Designing a minibinder against an Asp23/Gls24 family protein

The target was an Asp23/Gls24 family envelope stress response protein, or possibly one domain of it, from an Erysipelotrichia bacterium.

Target sequence: MADYIVAKNREQNIGIIGLSTTVFEAIAEYSLDDIKGIKVIPATRFKRNVTCKVEDGKINISMNVKVKTGNNVNEICRKVQNHIINCIYNMTDFNDVIINIDVKGFYI

The starting design was an 86-residue minibinder: ESLSFLKIIAEFDEVFRNLKPGATLKVLKIRGKVFFVVKDPNGKPVYIFDAGEVEAASEEEEKEAIKEFLKERYGIELPVKIVSYN

Predicted complex (target, then binder):
Amino acid sequence: MADYIVAKNREQNIGIIGLSTTVFEAIAEYSLDDIKGIKVIPATRFKRNVTCKVEDGKINISMNVKVKTGNNVNEICRKVQNHIINCIYNMTDFNDVIINIDVKGFYI
Amino acid sequence: ESLSFLKIIAEFDEVFRNLKPGATLKVLKIRGKVFFVVKDPNGKPVYIFDAGEVEAASEEEEKEAIKEFLKERYGIELPVKIVSYN
């Protein structure tokens, strides 16, 4: 099920379909694989660990991750945030994105 | 057989029927998932569609089939680019 937002600079007065949030979840998951030392917690039938919400044309992506021991958490999270934002811009030209990373644990 | 991208484009008929000249279409394939990104003449993304998982022929055949379909059905020449991420 995809959420939609109203696209900027569109003609009005008709129900308007905008941006599917599933693209941003897919890009975030794809992009994080480029960075060693961090991984998304695998989804289950009842819980997704990469989600995207939309409010007033802004994309809020939330990610539940584990960080490999020996890494600086703040540094690796910032690197992930910047990388995903860049990937989203390069792939879609969309730039109103906020990445929230929640470190749920560590792995060896 | 007809490419499944053409069926998906037809499902979003009102979007393509109302596009202004100078718009572009980018097809993103991300590990088997397909998304259409439509940009307005100013280069801003105005529509992004989740097209699901689609089996396709070569990217060149898909691009040309999409361009031909859009010209024939909507009378528009829409630049199309397909990009894959595996």
């Amino acid at each position: 099920m995809a959420d939609y937002i109203v696209a900027k600079n569109r003609e009005q007065n008709i129900g308007i379909i905008g941006l599917s949030t599933t693209v941003f979840e897919a890009i975030a998951e794809y992009s994080l694989d480029d960075i060693k030392g961090i991984k998304v917690i695998p989804a289950t039938r009842f819980k997704r660990n990469v989600t995207c919400k939309v409010e007033d044309g802004k994309i809020n992506i939330s990610m539940n991750v584990k960080v490999k021991t020996g890494n600086n958490v703040n540094e690796i999270c910032r690197k992930v945030q910047n990388h995903i934002i860049n990937c989203i811009y390069n792939m879609t030209d969309f730039n109103d994105v906020i990445i929230n990373i929640d470190v749920k644990g560590f792995y060896i | 057989e007809s490419l499944s991208f053409l069926k998906i484009i037809a499902e979003f008929d009102e979007v393509f029927r109302n596009l202004k000249p100078g718009a572009t279409l980018k097809v993103l394939k991300i590990r088997g998932k397909v998304f259409f990104v439509v940009k307005d003449p100013n280069g801003k993304p105005v529509y992004i569609f989740d097209a699901g998982e689609v089996e396709a022929a070569s990217e060149e055949e898909e691009k040309e089939a999409i361009k031909e379909f859009l010209k024939e059905r909507y009378g528009i020449e829409l630049p199309v680019k397909i990009v894959s991420y595996n």

The site on the target comprised a strand (I17 to S20), a helical stretch after it (T22 to D33), and a patch where another helix ran into a loop (N90 to F94). The binder's third strand paired with the target strand, while its first, second and fourth strands faced the helices. All structures and binding effects here were computed rather than measured, and may be mistaken. Each design made its replacements in the running best, initially the starting binder.

Design 1. Against the running best, E14A/L28E was predicted to bind far more weakly. Binder E14, in the first helix, had only grazed target I14, while L28, in the first strand, had packed against target M91. The variant had no reliable pose. Putting a charge against methionine was the likelier cause, though the two replacements were not separated.

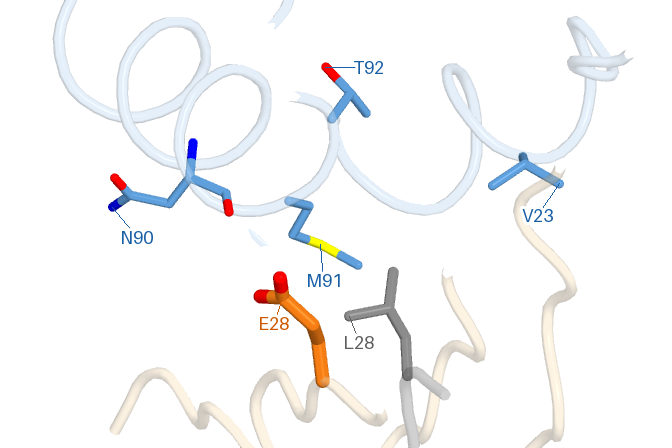
L28E near target V23, N90, M91 and T92, with the old side chain gray, the new one orange and target residues blue. Here and below, any dashes link polar atoms that lie close in one sampled model; the discussion ignores those that don't recur across predictions.

Design 2. The verdict on R31Y/P45M was a large predicted loss. Binder R31, in a loop, had lain against target Y30 and formed a salt bridge with target D33. Tyrosine kept the packing but offered only a hydrogen bond in place of the charge pair. In another loop, methionine kept P45's contacts with target D93 and F94 and added T92. The pose shifted, and binder I30 left target Y30. Losing the charge or proline's rigidity may have outweighed the added contact.

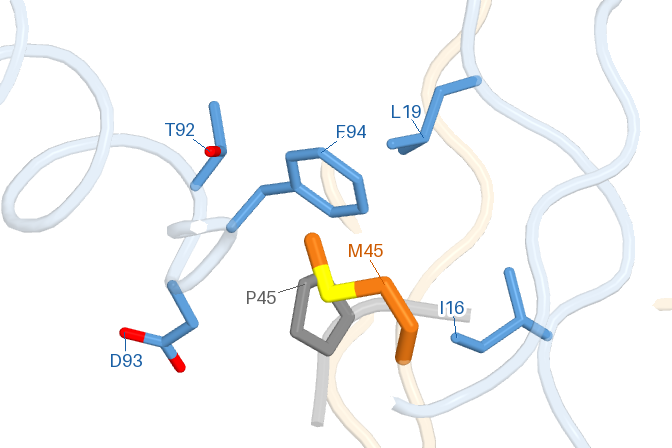
P45M with target I16, L19, T92, D93 and F94.

Design 3. Applied to the running best, E14R/R31G strongly disfavored binding in the prediction. The new arginine merely brushed target Y4 instead of I14, and glycine, lacking a side chain, gave up both target Y30 and D33. In the shifted pose, binder I48 reached target F94, but binder F35 and D50 both lost target T22. This suggested that R31 helped to position the whole sheet.

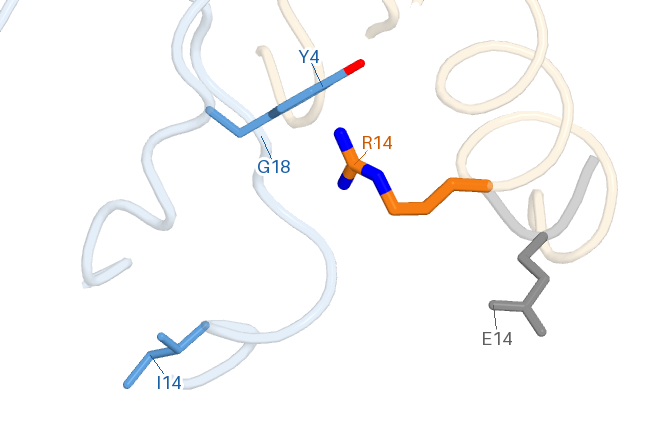
E14R with target Y4, I14 and G18.

Design 4. Next came E14D/L28A, which was predicted to hurt binding badly. No dependable pose emerged. Aspartate preserved the charge at a marginal position, whereas alanine removed most of the side chain that had covered target M91. Together with design 1, this pointed to a need for hydrophobic bulk at binder position 28, although position 14 changed both times.

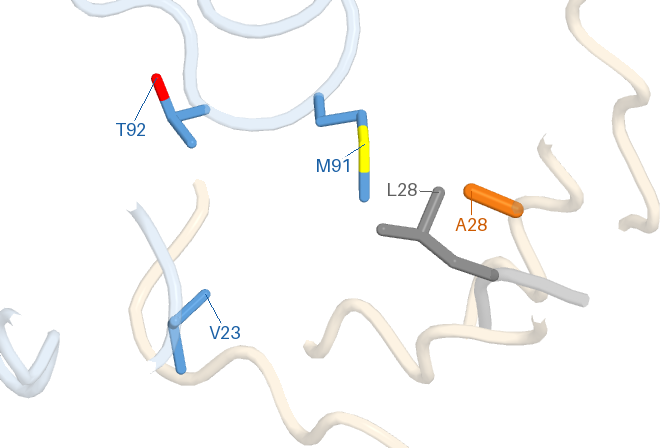
L28A with target V23, M91 and T92.

Design 5. With K26F/Y85L, the binder was expected to rank far below the running best. Binder K26, in the first strand, had hydrogen-bonded to the backbone of target N90 and M91, which a phenylalanine side chain could not do. Y85, in the fourth strand, had packed on target Y30 and M91, and leucine offered less reach and no ring. The model could not place the variant with confidence, and either replacement could have been responsible.

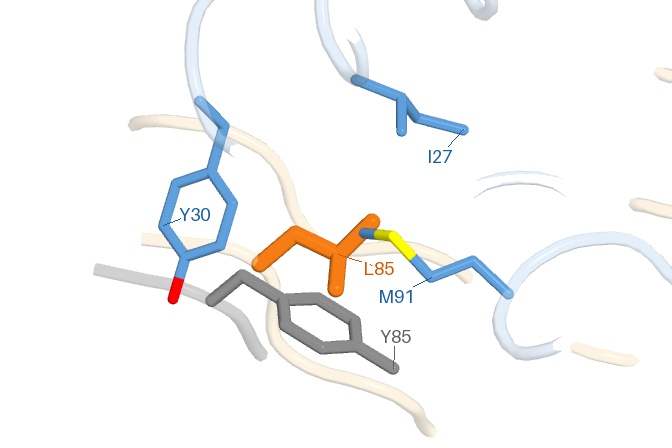
Y85L laid onto the earlier design's pose, with target I27, Y30 and M91.

Design 6. The G43K/V46I variant was modelled as a weaker binder than the running best. Binder loop position 43 barely reached target D93 as either glycine or lysine, so no salt bridge appeared. At position 46 in the third strand, a faint contact with target G18 and L19 became an equally faint one with I17 and G18. These contacts did not explain the decline.

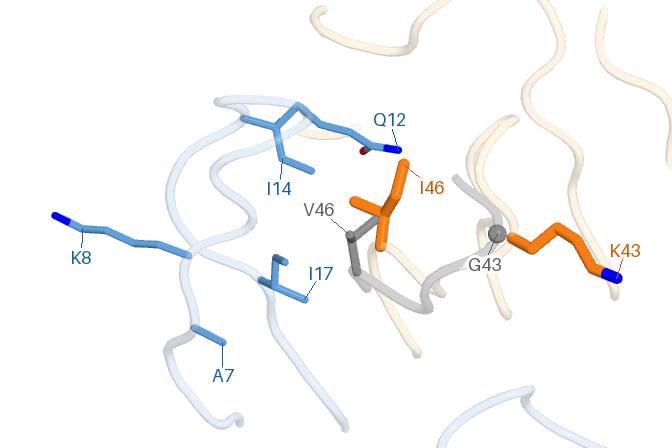
V46I and G43K with target A7, K8, Q12, I14 and I17.

Design 7. For F35L/D50N, the computed verdict was a heavy loss. Binder F35, in the second strand, had spread its ring over target T22, V23 and A26, and D50, in the third, had hydrogen-bonded to target T22. The variant's pose was too uncertain to interpret. Asparagine could in principle keep such a bond, so the smaller leucine's poorer coverage of the helix was a reasonable suspect.

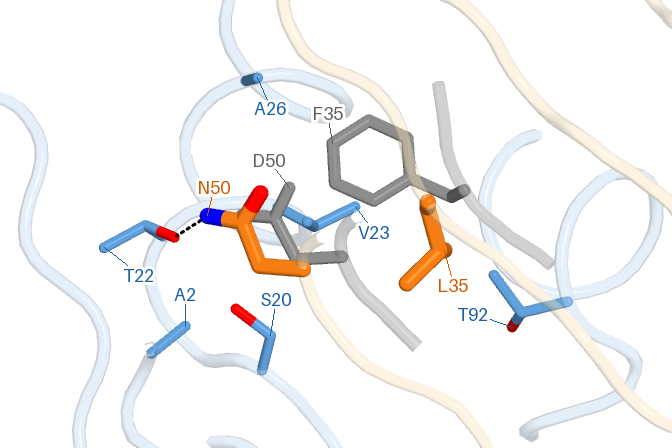
D50N and F35L with target A2, S20, T22, V23, A26 and T92.

Design 8. Introducing R31I/I48L was predicted to disfavor binding sharply. Binder I48 had sat at the center of the strand pairing, bonding backbone to backbone with target G18 and S20 while its side chain packed on target L19, V23 and T92. No convincing pose remained. Leucine branches differently and suits strands less well, but isoleucine at position 31 also removed the charge facing target D33, leaving the cause unresolved.

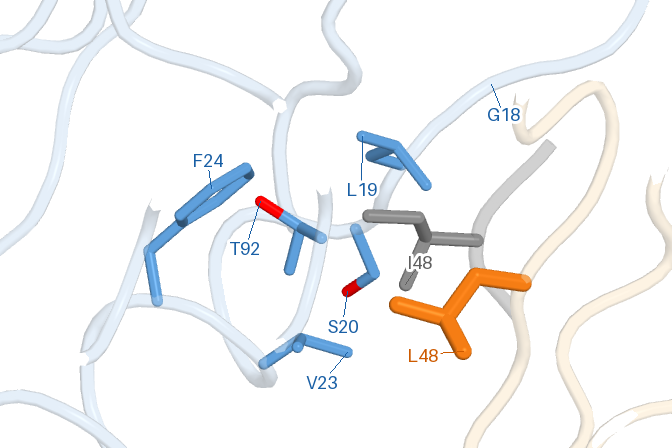
I48L with target G18, L19, S20, V23, F24 and T92.

Design 9. The pair Y47D/D50N hurt predicted binding. Binder Y47, in the third strand, had rested on target I17. Aspartate still touched it, added target G18 and hydrogen-bonded to that residue's backbone, while N50 retained the bond to target T22. The contacts alone did not account for the loss; burying a charge beside target I17 may have been costly. The intact pose also hinted that D50N alone had not caused design 7's result.

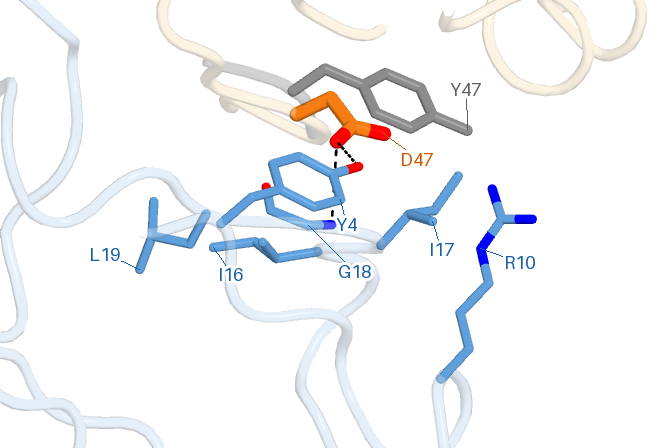
Y47D with target Y4, R10, I16, I17, G18 and L19.

Design 10. L28T/Y47W placed the binder well below the running best in the prediction, by a large margin. There was no trustworthy pose. Threonine was another smaller, less hydrophobic substitute for the leucine on target M91, consistent with designs 1 and 4. Tryptophan might also have crowded the strand pairing near target I17.

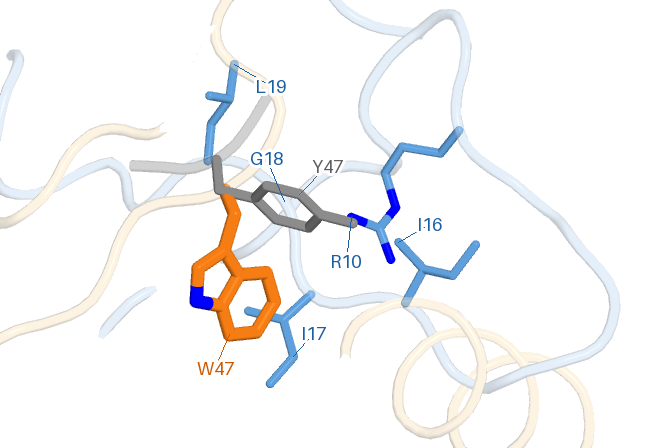
Y47W laid onto the earlier design's pose, with target R10, I16, I17, G18 and L19.

Design 11. Compared with the running best, F12H/V46I was predicted to bind more tightly. Binder position 12, in the first helix, made no lasting target contact before or after. Position 46 went from grazing target G18 and L19 to forming a backbone-to-backbone hydrogen bond with G18, suggesting closer strand pairing. V46I had made no such bond in design 6, however, so it could not take sole credit. Both replacements were carried forward.

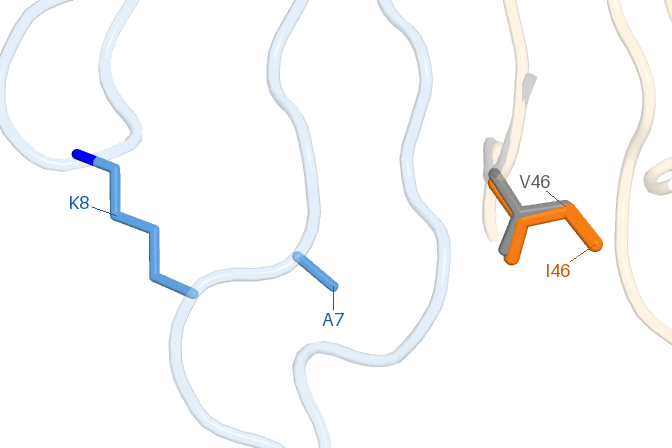
V46I with target A7 and K8.

Design 12. The verdict on Y47T/S84T was a predicted gain. Binder Y47, by then packed on target I17 and G18, gave way to a threonine that hydrogen-bonded to the G18 backbone. Aspartate had bonded there too, but threonine was uncharged and favors strands, which may have mattered. Binder position 84, in the fourth strand, stayed clear of the target, though an indirect contribution was possible. This design became the running best.

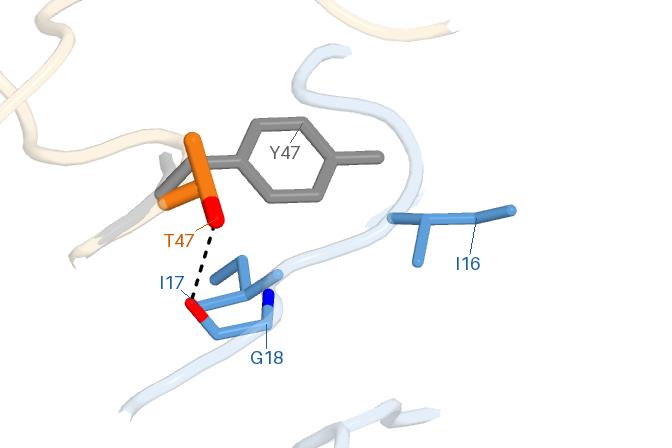
Y47T with target I16, I17 and G18.

Design 13. In the new running best, I30T/R31K greatly disfavored modelled binding. Binder I30, in the first strand, had covered target A26, I27 and Y30; threonine kept only Y30. Lysine also touched target Y30 but, despite its charge, made no salt bridge to D33. Binder F35 lost target T22 and A26, and binder D50 lost T22. New polar contacts, from binder K26 to target D93 and binder Y85 to the target N90 backbone, apparently could not offset the looser hold on the helix.

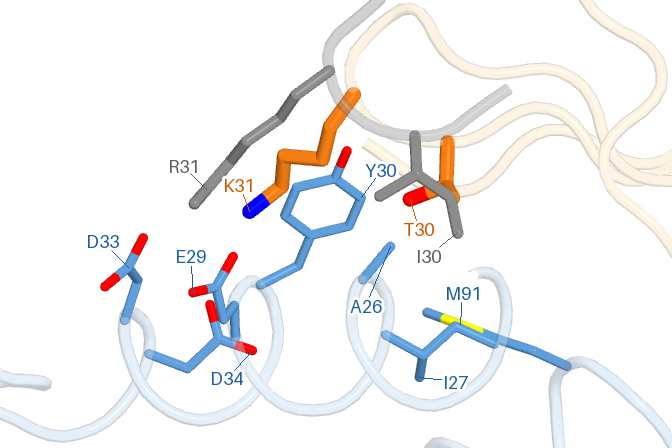
I30T and R31K with target A26, I27, E29, Y30, D33, D34 and M91.

Design 14. Then came I48T/D50I, which was expected to harm binding severely. Threonine preserved the backbone pairing with target G18 and S20 and added a bond to the S20 backbone, but of I48's packing partners it kept only target V23. Isoleucine at position 50 lost the hydrogen bond to target T22, scarcely touching it or S20. Binder I30 also came off target A26 and I27. Strand pairing seemed insufficient without the surrounding side-chain contacts.

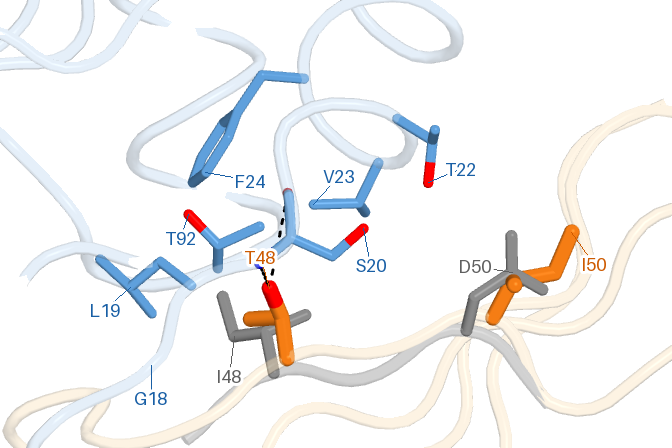
I48T and D50I with target G18, L19, S20, T22, V23, F24 and T92.

Design 15. With R31Q/N86H, the predicted binding fell below that of the running best. Glutamine still lay on target Y30 but formed no salt bridge with D33, while the binder's terminal residue only skimmed target Y30 in either form. The missing charge pair was the clearest change, and it fitted the earlier losses at position 31.

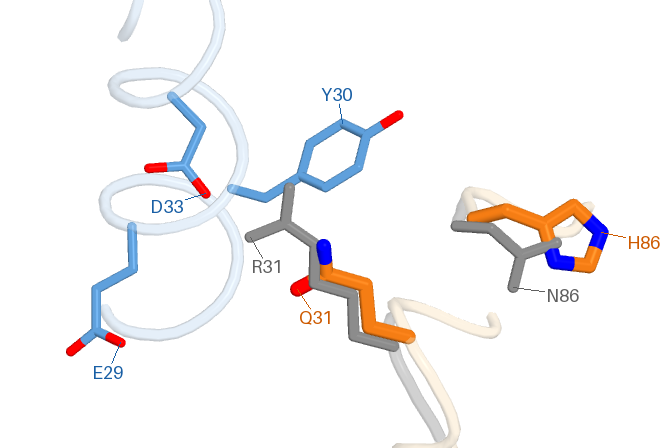
R31Q and N86H with target E29, Y30 and D33.

Design 16. The I8A/F35Y variant and the running best were predicted to bind about equally. Binder position 8, in the first helix, remained away from the target. Tyrosine kept F35's packing on target T22, V23 and A26, as a similar ring might. Binder I30 gained target M91, I48 gained target F24, and D50 bonded to target S20, all without a net benefit. The running best was retained.

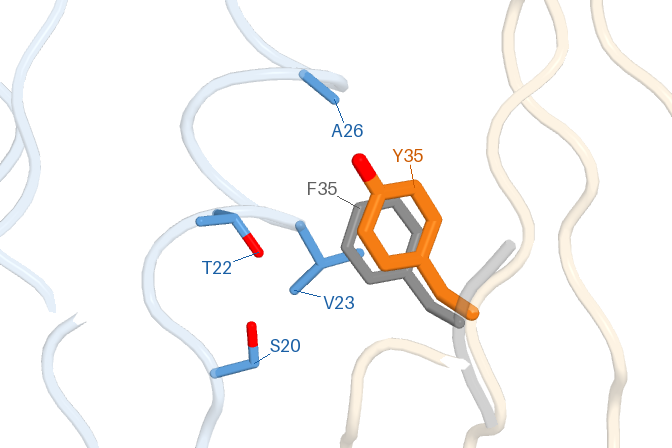
F35Y with target S20, T22, V23 and A26.

Design 17. For F35Y/I82V, the computed verdict was neutral. Tyrosine covered target T22 and V23 but no longer A26, and binder D50 again bonded to target S20. Binder position 82, in the fourth strand, had no stable target contact either way. With two different partners, F35Y thus appeared tolerated, and neither pair was kept.

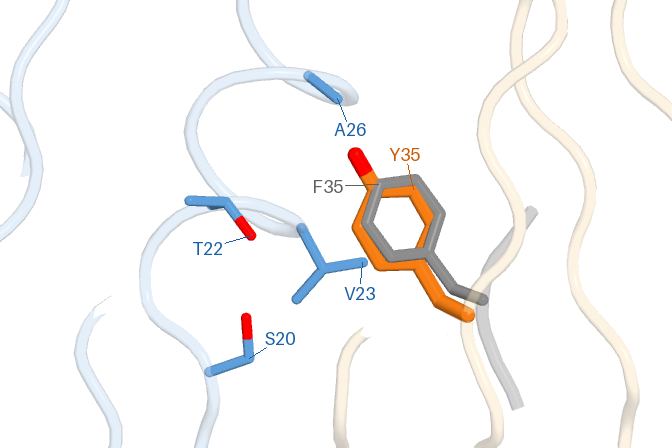
F35Y with target S20, T22, V23 and A26.

The overall best was design 12, carrying F12H/V46I/Y47T/S84T. It was predicted to bind better than the starting design, with a confidently modelled interface.

Final sequence: ESLSFLKIIAEHDEVFRNLKPGATLKVLKIRGKVFFVVKDPNGKPITIFDAGEVEAASEEEEKEAIKEFLKERYGIELPVKIVTYN

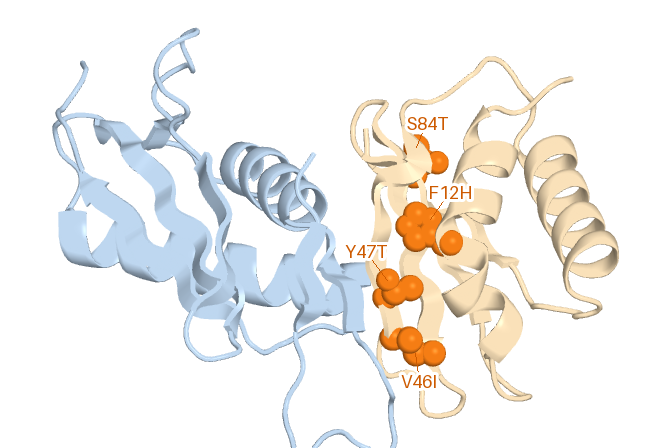
The final complex, with the target pale blue, the binder pale orange and the side chains that differ from the start as orange spheres.

The predictions favored a binder that paired with target G18 and S20 and surrounded that pairing with hydrophobic packing. That meant isoleucine at binder position 48 against target L19, V23 and T92, with a small, uncharged hydrogen-bonding residue such as threonine at 47. Against the target helices, they favored leucine at 28 on M91, isoleucine at 30 on A26, I27 and Y30, and phenylalanine or tyrosine at 35 over T22 and V23. At the edges, they favored arginine at 31 for target D33 and a hydrogen-bonding side chain at 50 for target T22. The best design also retained binder K26 and Y85 beside target M91, P45 on target D93 and F94, and an untested salt bridge from binder K39 to target D93.

Designs fared worse in the predictions when they shrank the hydrophobic anchors or made them polar, replaced R31 (even with lysine), or put aspartate or tryptophan at 47. Extra contacts elsewhere did not make up for those losses. Because every design changed two residues, these preferences remained inferences, best supported at binder positions 28, 31 and 35.